Fitting a nanobody to transcription elongation factor GreA

How does a protein hold on to a surface that mixes hydrophobic side chains with exposed backbone? The side chains favor burial, while the backbone needs hydrogen-bond partners to replace any water it loses. That is the problem at our site on transcription elongation factor GreA from Candidatus Uhrbacteria. All structures and outcomes here are computed predictions, and nothing has been measured.

The target sequence is: MARLTSELERLEKIERAAAAAEVRRAGEMGDFSENAGYQAAKAHLRRVNARILSLQERLKTAIPIPSGASDGTVHIGSVVEVEIAGRVTTYEILGSQESDPSRGRISYLSPLGAALMGRATGEEIIAPSGAARIVSVR

The starting nanobody is: QVQLQESGGGLVQAGGSLRLSCAASGTLSNYEWAGWYRQAPGKEREFVATIIGRSSTNYADSVKGRFTISRDNAKNTVYLQMNSLKPEDTAVYYCAVARDFLSDDIYWGQGTQVTVSS

Folding the sequences together gives this model.
């Protein structure tokens, strides 16, 4: 509890602030949509925000979630890279019922979360609407 | 909105079998993802099994080899065959469907009680 609270405070006060400043600085340098530095800064801010939400959810449930999967399979708390239609998206598997896939957070109870559970790198989920391949599990 | 009605729950002895059915009010083939979940008193809802399309299945480790999810689109029904039941399988079982596996819009049934006595 105390360690999660301290890590959350550090992320909110230090890392998010720094990541947000990076986005502002990179945005001042030109065309936002085609600026590689700006896109990288936005991706970094999204990752920091996802980590903050994950810690907040863990504190609400009071359930310790191990970081990463020791056996290389998807569990609650895993960070999974998934390739869909040639695009790789990073998801964090939350131990709550809420999902926000546009922000890289999916519930273990969501359709995608449930389909990923227990799977390993290289496995594919094949569906009429398309396929999702697991690129990495952390 | 699709409505789901579970049936087939009840009391069963350990080692026994039950088959749960989930009848959909609309055209089930419009929902590529279907799943079964369960919740015991005082516990968080737990993933049990999913099926995507006709054959892409996934199971919780606790039920692998004992439970089988299937669907019959002609009958608008999702099934959960539960074999080798244990007291730990006692819970309310919920059916769920979604349009696809990337959807956040999940439609839930009302649940059916399964009780496994030792």
């Amino acid at each position: 509890m105390a360690r999660l609270t301290s890590e959350l405070e550090r992320l909110e006060k230090i890392e998010r602030a720094a990541a947000a400043a990076e986005v502002r600085r990179a945005g001042e340098m030109g065309d936002f949509s085609e600026n590689a530095g700006y896109q990288a800064a936005k991706a970094h801010l999204r990752r920091v925000n996802a980590r903050i939400l994950s810690l907040q959810e863990r504190l609400k449930t009071a359930i310790p979630i191990p970081s990463g999967a020791s056996d290389g399979t998807v569990h609650i708390g895993s960070v999974v890279e998934v390739e869909i239609a040639g695009r790789v998206t990073t998801y964090e598997i939350l131990g709550s019922q809420e999902s926000d896939p546009s922000r890289g957070r999916i519930s273990y109870l969501s359709p995608l979360g449930a389909a990923l559970m227990g799977r390993a790198t290289g496995e594919e989920i094949i569906a009429p609407s398309g396929a999702a391949r697991i690129v990495s599990v952390r | 909105q699709v409505q789901l009605q579970e049936s087939g729950g009840g009391l069963v002895q350990a080692g026994g079998s039950l088959r749960l059915s989930c009848a959909a009010s609309g055209t089930l083939s419009n929902y590529e993802w279907a799943g079964w979940y369960r919740q015991a008193p005082g516990k968080e809802r737990e993933f049990v099994a999913t099926i995507i399309g006709r054959s892409s299945t996934n199971y919780a480790d606790s039920v692998k080899g004992r439970f089988t999810i299937s669907r019959d689109n002609a009958k608008n029904t999702v099934y959960l065959q539960m074999n080798s039941l244990k007291p730990e399988d006692t819970a309310v079982y919920y059916c769920a469907v979604a349009r696809d596996f990337l959807s956040d819009d999940i439609y839930w049934g009302q649940g059916t009680q399964v009780t496994v006595s030792s």

Numbering runs sequentially along each chain and follows no antibody scheme. Every edit is to the binder, and each mutant is made from the best design so far.

We begin with D104S in CDR3, where Asp104 rests against the target's Pro101. The predicted effect on binding is neutral, and we keep aspartate. Ser104 makes no lasting contact, suggesting that the aspartate's contact contributes little.

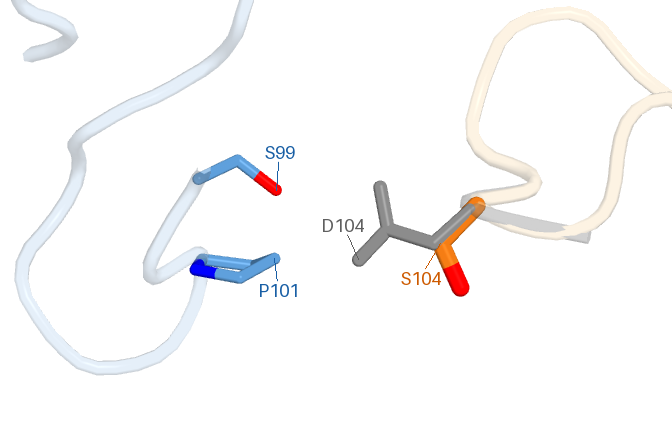
D104S near target Ser99 and Pro101, with the old side chain gray, the new one orange and target residues blue. Here and below, any dashes link polar atoms that lie close in one sampled model; the description keeps to bonds found in a majority of the models.

Next comes N58Y in CDR2. Asn58 hydrogen-bonds to the target backbone at Ala114, Ala115 and Met117. With N58Y, this binder is predicted to grip the target far worse. It cannot be placed reliably, perhaps because a bulky ring cannot reproduce the small amide's bonds.

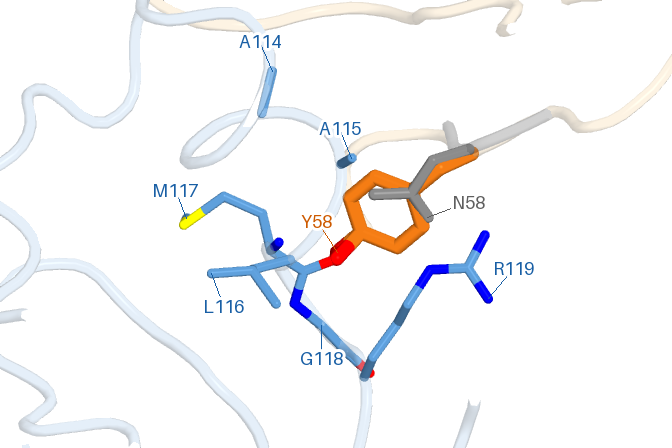
N58Y beside the target stretch from Ala114 to Arg119.

S103R changes a CDR3 serine that only grazes the target's Pro111. We flag this mutant as probably far looser, by prediction, than the best design so far. No dependable binding arrangement emerges, and the serine's marginal contact does not explain why.

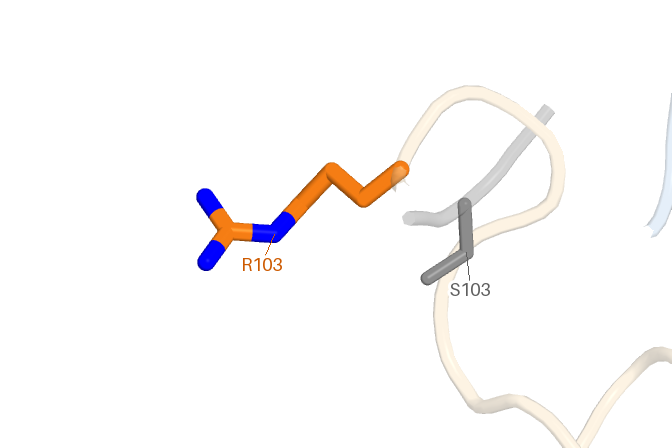
S103R, with no target residue close enough to be drawn.

F101M and D104Q arrive together in CDR3. Phe101 touches target Leu112, Ile125, Ala127 and Ala132 and shares a backbone hydrogen bond with Leu112, while Asp104 touches target Pro101. This mutant is predicted to bind more avidly than the best design so far, and both edits carry forward. Met101 keeps the backbone bond and trades target Ala127 for Pro111, and Gln104 still meets target Pro101. Flexible side chains may settle more comfortably here, but we cannot credit either edit alone.

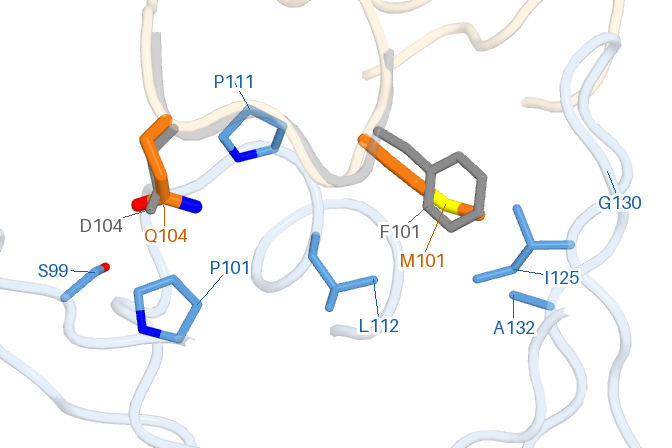
F101M and D104Q near target Pro101, Pro111, Leu112 and Ile125, with the old binder laid onto the new pose.

Now we combine Y31F, S56K and M101F. Tyr31 in CDR1 has no stable contact, Ser56 in CDR2 bonds to the backbone of target Ile126, and Met101 sits as just described. The binder bearing these edits outperforms the best design so far in the prediction, and replaces it. Phe31 remains unengaged. Lys56 lies along target Ile126 and Pro128 and bonds to the backbone of Ala127 and Pro128. The restored Phe101 keeps its backbone bond and touches target Pro111, Leu112, Ala115, Ala127 and Pro128. The pose shifts, and binder Glu32 and Trp33 lose hydrogen bonds. A fuller hold on the target loop around Pro128 may outweigh that loss.

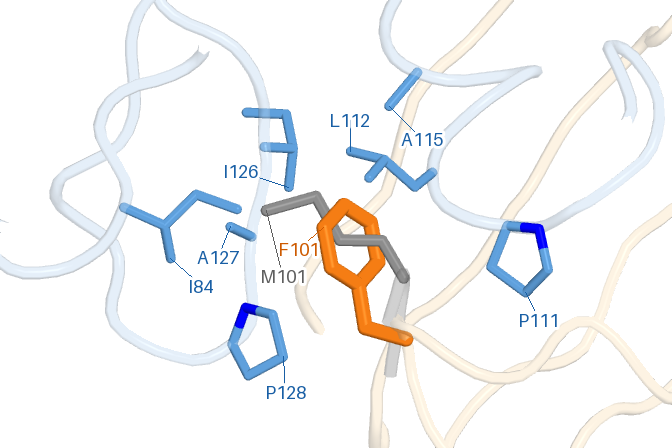
M101F among target Pro111, Leu112, Ala115, Ala127 and Pro128.

F101W enlarges that ring, while I106P replaces a CDR3 isoleucine lying against target Leu109 and Ser110. The computed effect on binding is detrimental. Trp101 reaches target Ile125 and Ile126 but loses the backbone bond to Leu112, and Pro106 hardly reaches the target. Either loss could be responsible.

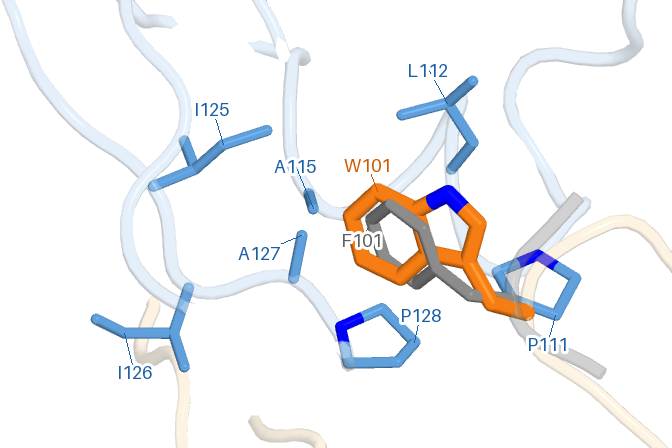
F101W with target Leu112, Ala115 and Ile125 through Pro128.

I52V shortens a CDR2 side chain that touches target Ile126, Ala127 and Pro128, and F101Y adds a hydroxyl to the ring lying between target Leu112 and Pro128. With this pair, the binder is expected to grip far worse. Val52 loses steady contact, and Tyr101 gives up target Ala115 and Pro128. Binder Lys56 also slips off Pro128, so a weakened hold on that loop is a plausible cause.

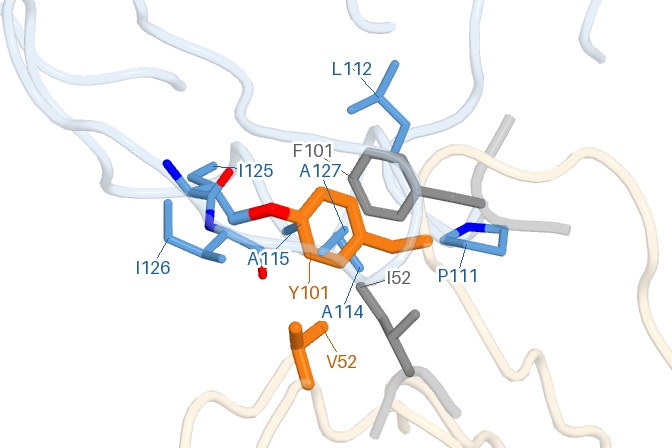
F101Y and I52V near target Pro111, Leu112, Ile126 and Ala127.

I106L moves a branch in the binder side chain that meets target Leu109 and Ser110. The prediction flags it as probably indistinguishable from the best design so far, so isoleucine stays. Leu106 touches target Ser110 and Pro111, apparently a fair exchange for a similarly sized hydrocarbon.

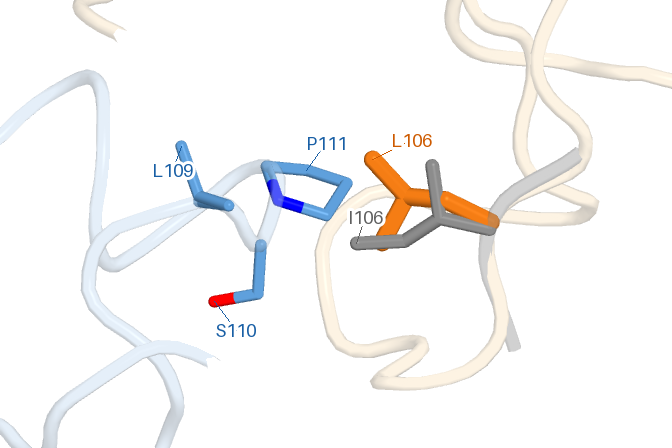
I106L near target Leu109, Ser110 and Pro111, with the old binder laid onto the new pose.

L102F changes a CDR3 leucine that just brushes target Ile84, Tyr91 and Leu112. This mutant is predicted to bind more avidly than the best design so far, and we carry it forward. Phe102 settles against target Ile84 and Leu112, probably filling hydrophobic space that leucine leaves open. Elsewhere some contacts lapse, while binder Asn58 gains a hydrogen bond to target Ile126, and binder Tyr59 gains one to target Arg119.

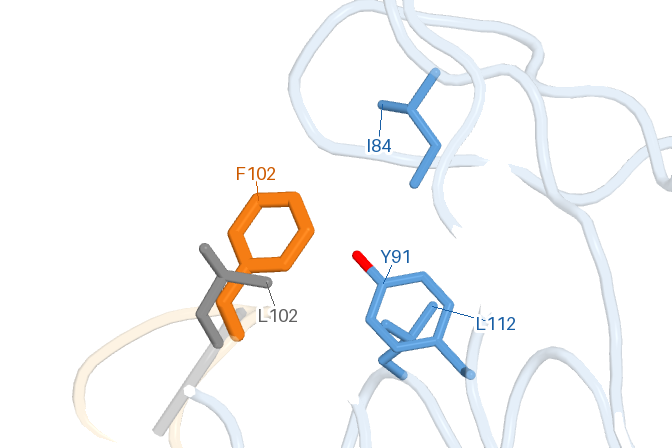
L102F near target Ile84, Tyr91 and Leu112, with the old binder laid onto the new pose.

Y59D and F101Q replace that CDR2 tyrosine, which bonds through its backbone, and the ring between target Leu112 and Pro128. The binder bearing them greatly underperforms the best design so far in the model. The pose shifts, Asp59 disengages, and Gln101 keeps its backbone bond but loses packing with target Pro111, Leu112 and Ala115. A polar amide probably suits that nonpolar patch poorly, though the aspartate may share the blame.

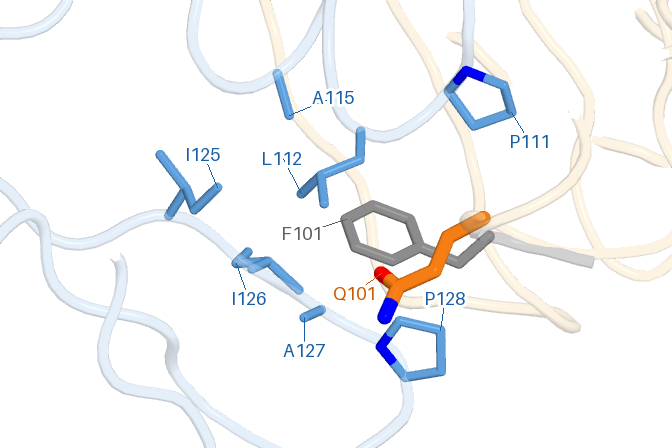
F101Q among target Pro111, Leu112, Ala115, Ala127 and Pro128.

Consider Y59R, D100P and I106K together. Tyr59 bonds to target Arg119, Asp100 in CDR3 skims target Pro111, and binder Ile106 covers target Leu109 through Pro111. The predicted effect on binding is strongly detrimental, and no trustworthy pose results. Proline may distort CDR3, or the new positive charges may be poorly placed, but we cannot separate these causes.

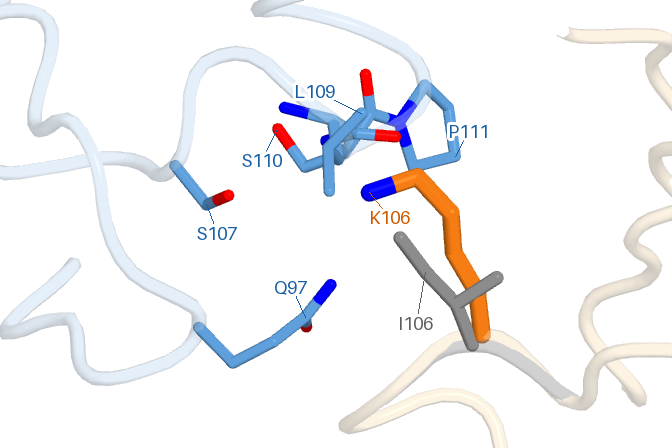
I106K near target Leu109, Ser110 and Pro111, with the mutant laid onto the earlier design's pose.

Y59V alone again changes the residue whose backbone meets target Arg119. With Y59V, this binder is predicted to grip about the same, and tyrosine stays. Val59 has no persistent contact, while binder Arg45 regains a backbone bond to target Tyr108. The bond at position 59 therefore seems replaceable.

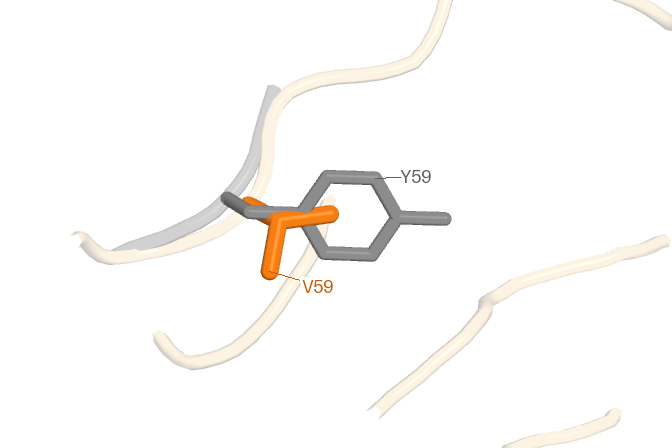
Y59V, with the old binder laid onto the new pose and no target residue close enough to be drawn.

F101V and F102N replace neighboring rings. Both touch target Leu112, with the first extending to Pro128 and the second to Ile84. The model flags this mutant as probably far looser than the best design so far. It finds no convincing placement, plausibly because so much hydrophobic surface disappears at once.

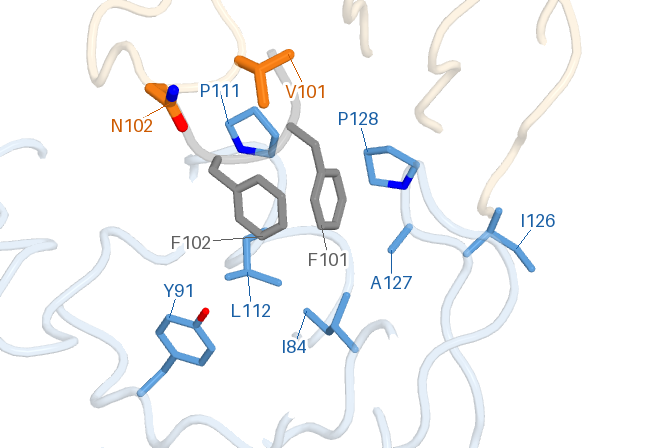
F101V and F102N near target Ile84, Leu112 and Pro128, with the mutant laid onto the earlier design's pose.

Another mutant combines I52S, T57W and F101V. Ile52 touches target Ala127 and Pro128, Thr57 in CDR2 grazes target Ile126, and Phe101 bridges the target's helix at Leu112 and loop at Pro128. It is expected to bind far less avidly than the best design so far. In a shifted pose, Ser52 meets target Ile126, the Trp57 backbone bonds to target Arg119, and Val101 retains only target Leu112. The smaller side chains probably leave helix and loop poorly covered.

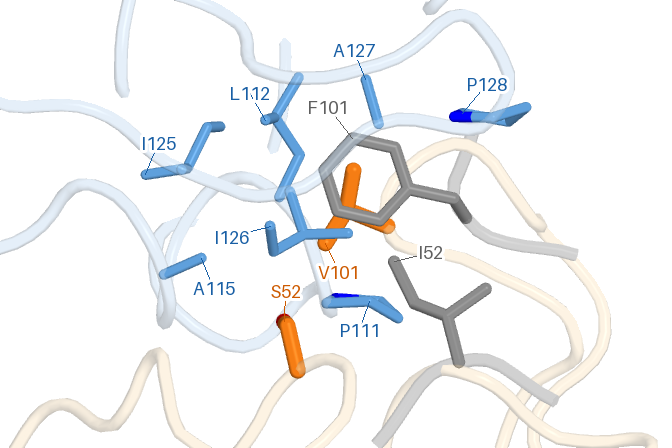
F101V and I52S near target Leu112, Ile126, Ala127 and Pro128.

Take E32N, N58D and F101W. Glu32 in CDR1 brushes target Pro128, Asn58 touches target Ile126 and bonds to its backbone, and Phe101 bridges helix and loop. The binder bearing these edits is predicted to underperform the best design so far. The pose shifts, Asn32 is unengaged, Asp58 swaps the backbone bond for a salt bridge with target Arg119, and Trp101 adds target Ile84 and Ile125. Binder Tyr59 and Asp61 lose their links to Arg119, so the rearrangement may cost more than it gains.

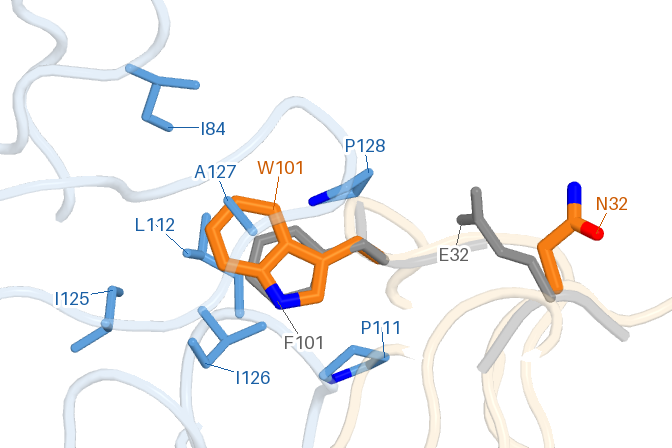
F101W and E32N near target Ile84, Leu112, Ile125 and Pro128.

The best design overall carries Y31F, S56K, L102F and D104Q. It is predicted to bind far better than the start, with a confidently modelled interface.

Its sequence is: QVQLQESGGGLVQAGGSLRLSCAASGTLSNFEWAGWYRQAPGKEREFVATIIGRSKTNYADSVKGRFTISRDNAKNTVYLQMNSLKPEDTAVYYCAVARDFFSQDIYWGQGTQVTVSS

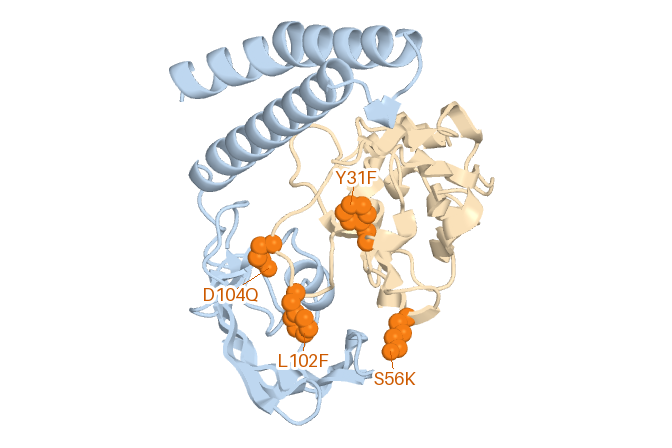
The final complex, with the target pale blue, the binder pale orange and side chains that differ from the start as orange spheres.

So what does this target want? The predictions favor a hydrophobic center in CDR3. Binder Phe101 spans the target's helix and loop and bonds to the Leu112 backbone, while binder Phe102, the only gain isolated by a single edit, covers target Ile84 and Leu112. Methionine also appears workable at 101, and either isoleucine or leucine suits binder position 106.

Around that center, they favor Ile52 for packing and Lys56, Asn58 and Gln104 as binder side chains that hydrogen-bond to the target backbone, while binder position 59 tolerates valine. They disfavor tyrosine at 58 and arginine at 103, at least in the starting design. They also disfavor combinations that shrink 52, put proline or lysine at 106, or put valine, glutamine, tyrosine or tryptophan at 101, although none of those edits is tested alone.